The binder covers a patch of loops, strands and a short stretch of helix on pyridoxamine 5'-phosphate oxidase from the Terrabacteria group, a surface with both nonpolar and charged side chains.

Target sequence: MTSWADVQASSPELAEIVRRTFAVRKHATMATVRRNGEPRISGTEVDFHDDGHVYLGMMAGAQRAGDLRRYPRVAVHCPTEDPPADDPAAWPGDGKITARAREVEPFRFRLDIDTVVLTRVAAGAEELEITVWRAATGDTTVTRRG

Starting design, a helical minibinder of 76 residues: RELSRSEVKRFFQLGKDFFAGDTAKMEEHVALMATFSEDESDAIDDIVHFGFLSFPDIITEDELFDLLTEALKAVN

Structure prediction before any mutation:
């Protein structure tokens, strides 16, 4: 079990930046797997709770709750913004979390985190910087693409 | 299945109550959702959650009814 607090302890700057990308707007996007194996995309509110966990809430009776009960894999993407045309480095970036979801209350799921990914424009505005934290290793890797 | 205006009004109120933290009517909400097929309830979730959660100040019950009615036709 890997909580958000574990990510914060391991990579505090990454965790804070990613949390802020999820605060840009009210709704993030979540992906689950239907019974027939097809993808489902849903809107969700992402709660970085003060108990050190991340929670996903959804409408009572939502089909995506059934998806997660059958197969607990979830991916969550932050709300998206375009990089500013005249200062792409000012872009807050895109945060993503992959996890296994556990229903802790009806229609409320706690995330057991697998990866945290941040994509930003690197200093100098000519490269993307991709930072990946993985629970399996407890390590962060940084890759740059020009 | 056809959706009545009273059902839309009920969905609107149940959603508001649930997301405001009032879980007392959660069983009614689940039961109402269960009267629809899986594809129908998924379409309802898409319309109610995005419209209600994303644009709560600009979507009206009449607009929600029209959107839900068209979405339910499209999945049936």

All structures and binding outcomes here are computed rather than measured. Each step modifies the current lead, the best design so far, and is compared with it.

## Step 1: Lys25

Swapping binder lysine 25 to asparagine is predicted to reduce affinity. This loop lysine has no steady contact with the target, yet the variant cannot be placed with confidence. The contacts do not explain the loss.

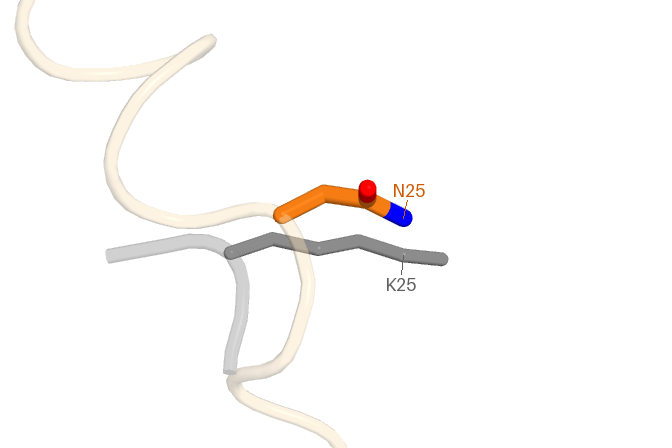
Lysine 25 to asparagine, with the old side chain gray and the new one orange; target residues, blue in close-ups, are too distant to appear. Each close-up shows one of several predicted models, with close polar atoms joined by dashes; the text counts only contacts that most of the models share.

## Step 2: Phe18, Leu32, Ser54, Thr69

The form combining phenylalanine 18 to tyrosine, leucine 32 to isoleucine, serine 54 to asparagine and threonine 69 to serine is predicted to perform worse than the current lead. Phe18 originally rests against target Met59, Ala60 and Phe107, while Ser54 hydrogen-bonds to target His27. No reliable complex emerges. A hydroxyl may suit Phe18's nonpolar surroundings poorly, but that swap is not isolated.

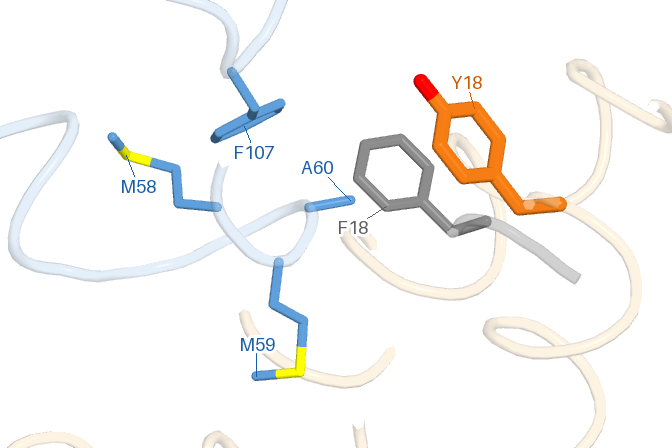
Phenylalanine 18 to tyrosine, overlaid on the earlier pose beside target Met58, Met59, Ala60 and Phe107.

## Step 3: Ser41

Bearing serine 41 to alanine, the binder is expected to bind less strongly. Alanine lacks the hydroxyl that hydrogen-bonds to target Gln63, which may be why the binder's placement becomes uncertain.

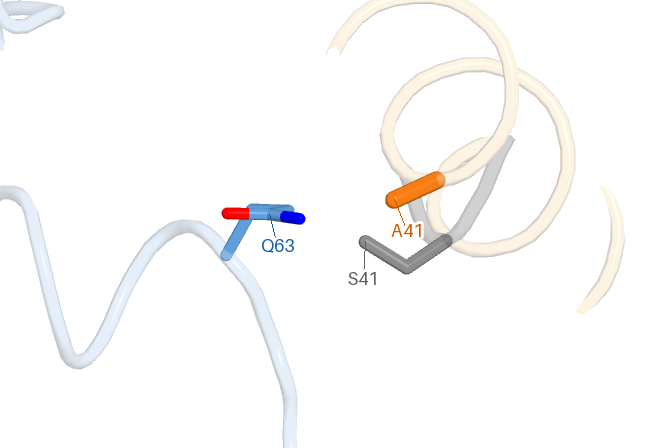
Serine 41 to alanine, with target Gln63.

## Step 4: His49, Gly51

With histidine 49 to phenylalanine and glycine 51 to valine, modelled affinity is lower. His49 lies against target Met58, Gly51 has no lasting target partner, and the variant finds no dependable pose. Either the less polar ring or the added bulk in helix 3 could be responsible.

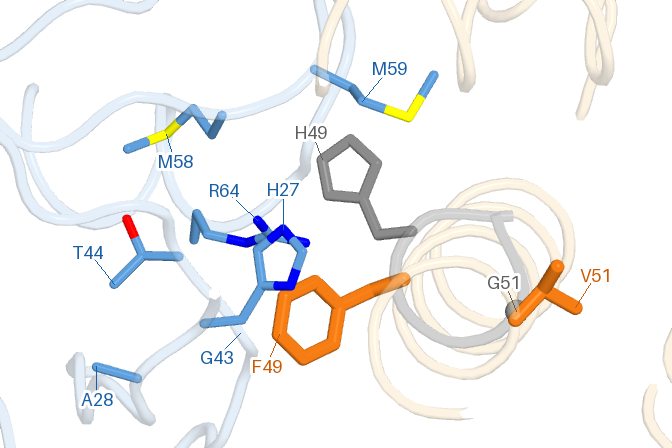
Histidine 49 to phenylalanine and glycine 51 to valine, near target His27, Gly43, Thr44, Met58 and Met59.

## Step 5: His29, Asp45, Val48, Ser54

Together, histidine 29 to tryptophan, aspartate 45 to phenylalanine, valine 48 to leucine and serine 54 to leucine are predicted to weaken binding. Binder His29, Asp45 and Val48 all touch target Met59. The replacements cannot keep Asp45's salt bridge to target Arg64 or Ser54's hydrogen bond to target His27, which may contribute to the unresolved pose.

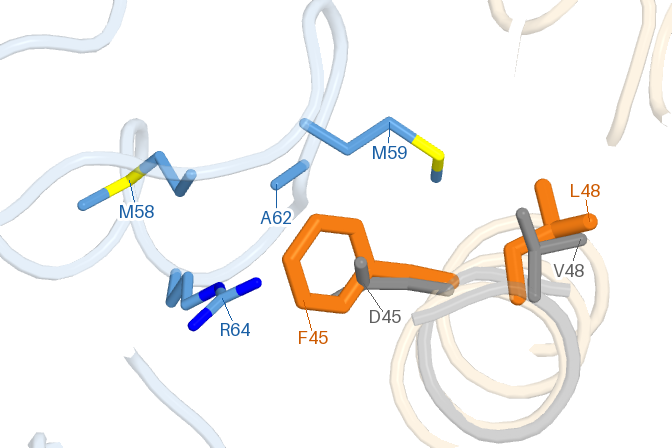
Aspartate 45 to phenylalanine and valine 48 to leucine, overlaid on the earlier pose with target Met58, Met59, Ala62 and Arg64.

## Step 6: Met26, His49

Pairing methionine 26 to aspartate with histidine 49 to phenylalanine greatly enhances predicted affinity, and both swaps enter the current lead. Whereas binder Met26 meets target Pro106 and Phe107, Asp26 sits against target Ala60. The ring at binder position 49 trades target Met58 for His27, Gly43, Thr44, Glu45 and Met59.

Helix 1 adjusts too. Binder Leu14 reaches target Met59, Phe18 exchanges target Ala60 for Gly57 and Met58, and Phe19 lets go of both target methionines. A flat, nonpolar ring plausibly fits the surface that target Gly43 leaves open. However, Phe49 also appears in the unsuccessful step 4, so its value seems to depend on context, and neither swap earns sole credit.

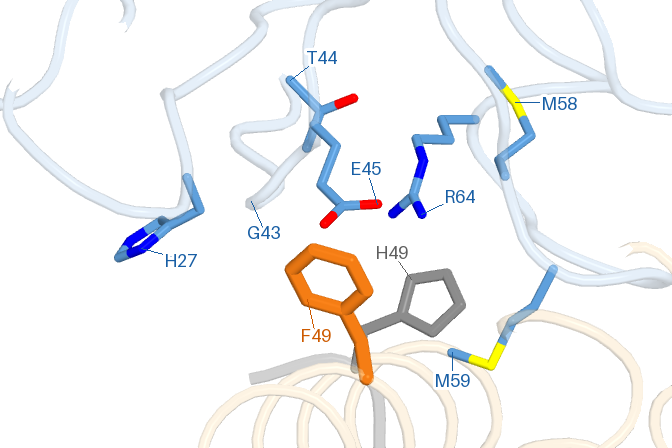
Histidine 49 to phenylalanine, among target His27, Gly43, Thr44, Glu45, Met58, Met59 and Arg64.

## Step 7: Pro56

The proline 56 to glycine form is predicted to outperform the current lead and replaces it. Neither residue holds a contact with the target, so the interface offers no explanation. Glycine may let the loop after helix 3 relax.

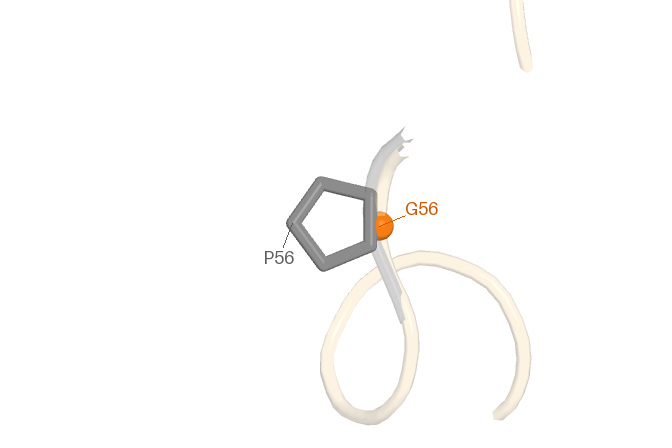
Proline 56 to glycine, with no target residue near enough to draw.

## Step 8: Leu14, Asp26, Ser41, Val48

Carrying leucine 14 to methionine, aspartate 26 to glutamate, serine 41 to lysine and valine 48 to isoleucine, the binder is expected to bind far less strongly. Positions 14 and 48 now only graze target Met59, while Glu26 and Lys41 keep their predecessors' partners. Binder Asp42 and Asp45 gain hydrogen bonds to target Gln63, but Glu38 loses that residue and its salt bridge to target Arg40. The new bonds apparently fail to compensate.

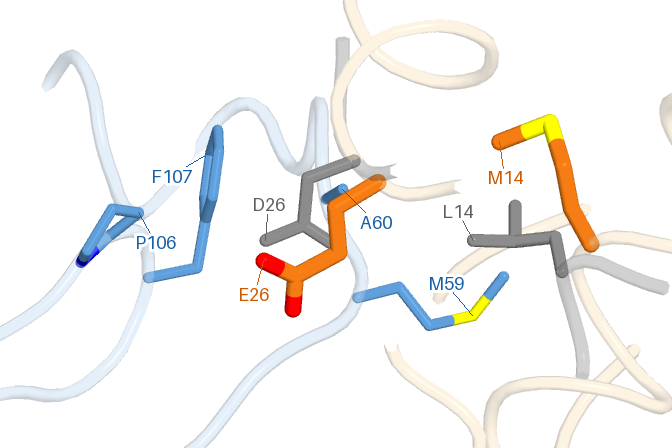
Aspartate 26 to glutamate and leucine 14 to methionine, with target Met59, Ala60, Pro106 and Phe107.

## Step 9: Glu38

After glutamate 38 to leucine, computed affinity is much lower. In the current lead, Glu38 forms salt bridges with target Arg34 and Arg40 and leans on target Gln63. Uncharged leucine yields no convincing pose, suggesting that this charge pairing anchors helix 3.

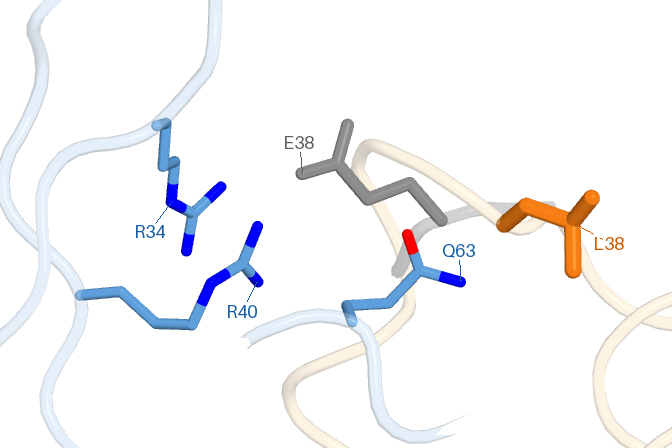
Glutamate 38 to leucine, with target Arg34, Arg40 and Gln63.

## Step 10: Met33, Glu38, Asp45, Phe50

Methionine 33 to histidine, glutamate 38 to glutamine, aspartate 45 to methionine and phenylalanine 50 to histidine are jointly predicted to weaken binding sharply. Beforehand, Met33 covers target Gly61, and Phe50 covers target His27 and Gly43. Afterwards, the pose is uncertain. Neutralizing the acids that pair with target Arg34, Arg40 and Arg64 is a likely contributor.

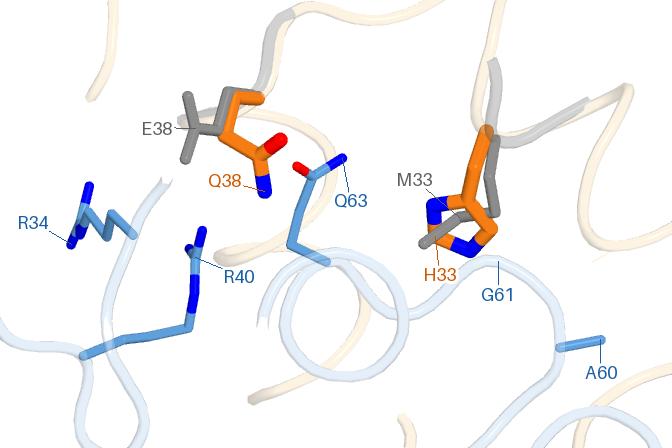
Glutamate 38 to glutamine and methionine 33 to histidine, overlaid on the earlier pose with target Arg34, Arg40, Ala60, Gly61 and Gln63.

## Step 11: Leu14, Glu38, Ser41, Phe49

Combining leucine 14 to methionine, glutamate 38 to lysine, serine 41 to alanine and phenylalanine 49 to methionine greatly reduces predicted affinity. No trustworthy complex results. Lys38 would bring positive charge toward target Arg34 and Arg40, and Met49 gives up the ring lying across target Gly43 and Thr44. Either could hurt.

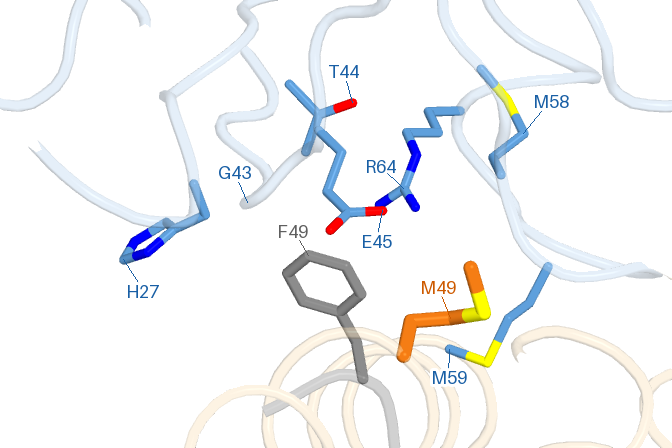
Phenylalanine 49 to methionine, overlaid on the earlier pose near target His27, Gly43, Thr44, Glu45 and Met59.

## Step 12: Lys25, Leu72

The form with lysine 25 to asparagine and leucine 72 to phenylalanine is predicted to fare far worse. Neither original residue steadily engages the target, so contacts cannot account for the doubtful placement. The result does echo the loss with Asn25 alone.

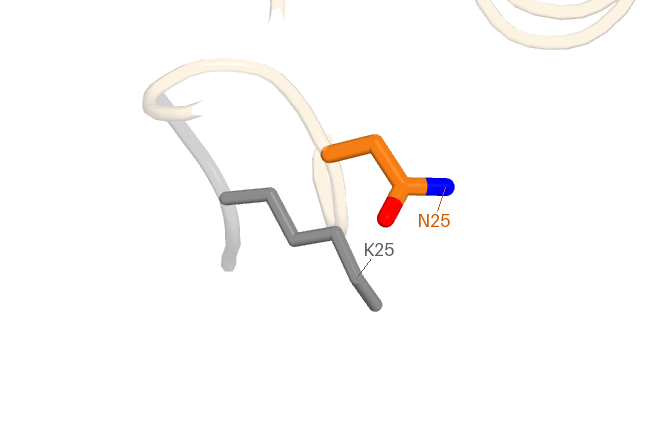
Lysine 25 to asparagine, with no target residue in drawing range.

## Step 13: Leu14, Leu32, Ser41, Thr69

Bearing leucine 14 to methionine, leucine 32 to phenylalanine, serine 41 to glutamine and threonine 69 to glutamate, the binder is expected to bind much more weakly. Position 14 leaves target Met59 and merely brushes Ala60. Gln41 stays against target Gln63, and positions 32 and 69 remain off the interface. Binder Glu38 loses its bridge to target Arg40, and Phe49 loses target His27, suggesting a broader loosening.

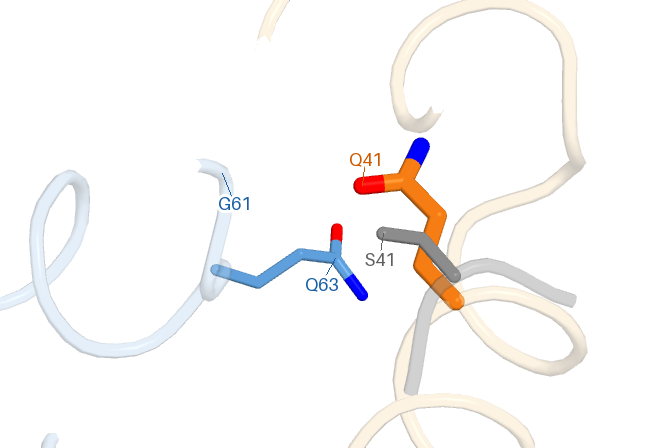
Serine 41 to glutamine, with target Gly61 and Gln63.

## Step 14: Glu38, Asp39, Asp42, Leu53

With glutamate 38 to lysine, aspartate 39 to glutamate, aspartate 42 to glycine and leucine 53 to lysine, modelled affinity is far lower. In the current lead, these acids face target Arg34 and Arg40, while Leu53 nestles against target Lys26 and His27. The variant has no well-defined pose, plausibly because it removes salt bridges and puts lysines beside positive target residues.

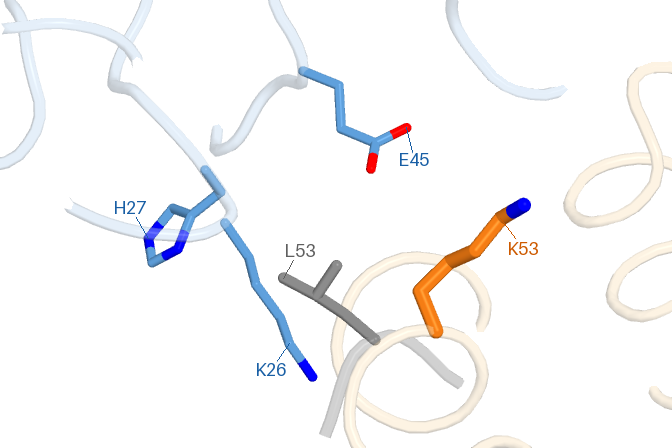
Leucine 53 to lysine, overlaid on the earlier pose with target Lys26, His27 and Glu45.

## Step 15: Phe49

Phenylalanine 49 to tyrosine is predicted to weaken binding. The ring retains target His27 and Met59 but loses Gly43, Thr44 and Glu45, and binder Phe50 also parts from target Gly43. The added hydroxyl probably keeps the ring from settling against the strand.

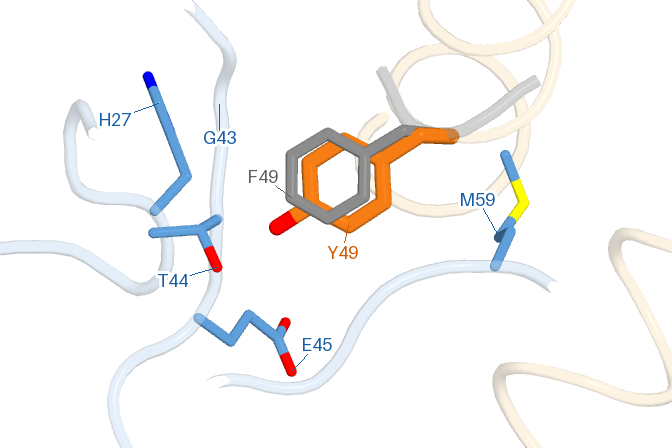
Phenylalanine 49 to tyrosine, with target His27, Gly43, Thr44, Glu45 and Met59.

## Step 16: Ser41, Asp45, Val48, Phe50

Swapping serine 41 to threonine, aspartate 45 to glutamate, valine 48 to alanine and phenylalanine 50 to leucine sharply reduces computed affinity. The original residues meet target Gln63, Arg64, Met59 and the His27/Gly43 pair, respectively, and the variant cannot be reliably positioned. Since charge is preserved, side-chain size and shape seem to matter along helix 3.

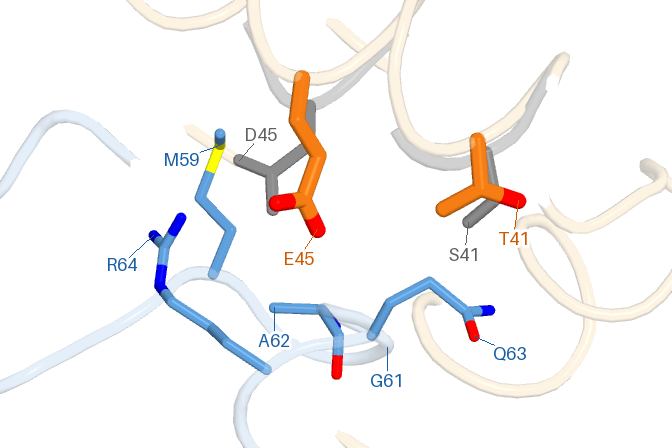
Aspartate 45 to glutamate and serine 41 to threonine, overlaid on the earlier pose near target Met59, Gln63 and Arg64.

## Step 17: Asp26

The aspartate 26 to glutamate form is predicted to perform far worse. Asp26 abuts target Ala60, and one extra methylene leaves the pose uncertain. Glu26 does reach that alanine in step 8, but that variant also fares poorly, so the shorter acid appears to fit better.

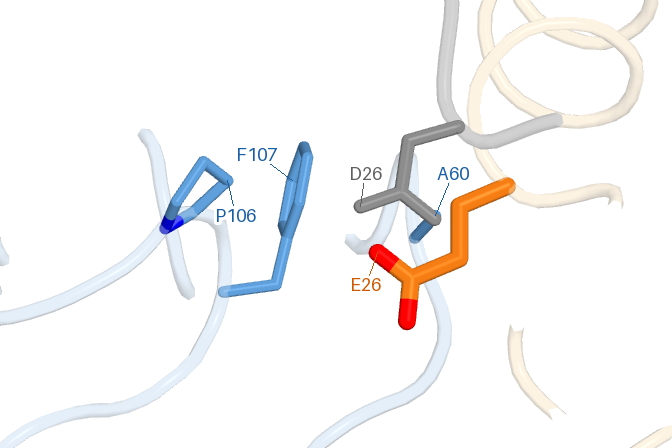
Aspartate 26 to glutamate, with target Ala60, Pro106 and Phe107.

## Step 18: Phe19

With phenylalanine 19 to tyrosine, the binder is expected to bind far less strongly. Phe19 only skims target Glu45, and Tyr19 keeps no steady contact. So small a difference does not explain so large a loss.

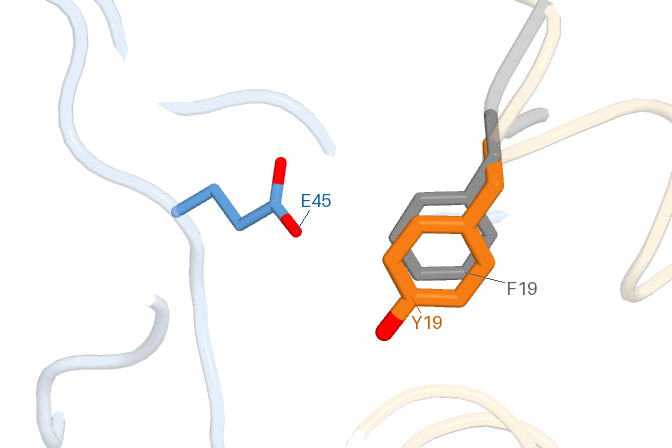
Phenylalanine 19 to tyrosine, with target Glu45.

## Step 19: Phe12, Ser54, Glu63, Lys73

After phenylalanine 12 to tyrosine, serine 54 to asparagine, glutamate 63 to aspartate and lysine 73 to arginine, predicted affinity is higher, and all four swaps are kept. None of these binder positions steadily touches the target in the current lead. In the variant, Asn54 lightly approaches target Lys26, while Phe50 loses target Gly43. These shifts neither explain the gain nor single out a swap.

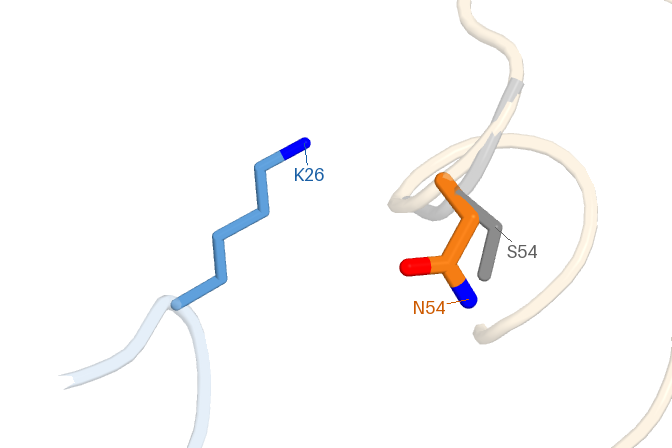
Serine 54 to asparagine, with target Lys26.

## What the predictions favor

The best design overall comes from step 19: RELSRSEVKRFYQLGKDFFAGDTAKDEEHVALMATFSEDESDAIDDIVFFGFLNFGDIITEDDLFDLLTEALRAVN

It accumulates the swaps of steps 6, 7 and 19, has a confidently modelled interface, and is predicted to bind far better than the starting design.

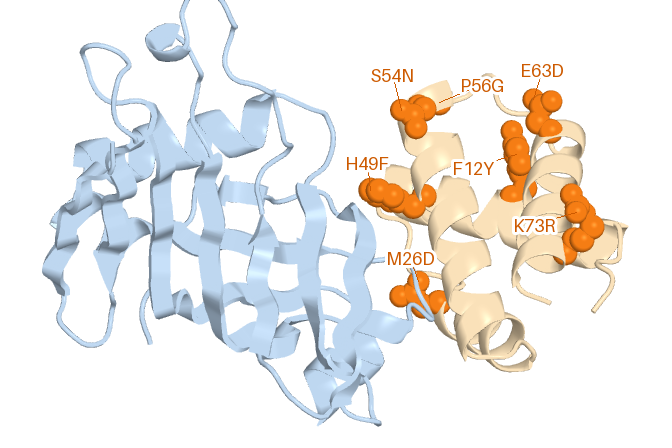
The whole final complex, with the target pale blue, the binder pale orange and side chains that differ from the start as orange spheres.

The predictions favor an acidic stretch on binder helix 3, with Glu38 and Asp42 pairing with target Arg40, Asp39 with target Arg34, and Asp45 with target Arg64. The evidence is most direct for Glu38. Nearby, small, polar Ser41 suits target Gln63.

They also favor closely fitted nonpolar side chains: binder Leu14, Phe18 and Val48 around target Met59, Val30 against target Ala60 and Phe107, and Met33 over target Gly61. Binder Phe49 spans target His27 and Gly43 through Glu45, with Phe50 and Leu53 joining it at the histidine. Beside target Ala60, the preferred binder residue is the short Asp26, and away from the interface Gly56 is preferred to proline.

The predictions argue against neutralizing or reversing the charge of binder Glu38, lengthening Asp26, trimming Ser41 to alanine, adding a hydroxyl to Phe19 or Phe49, and replacing Lys25 with asparagine.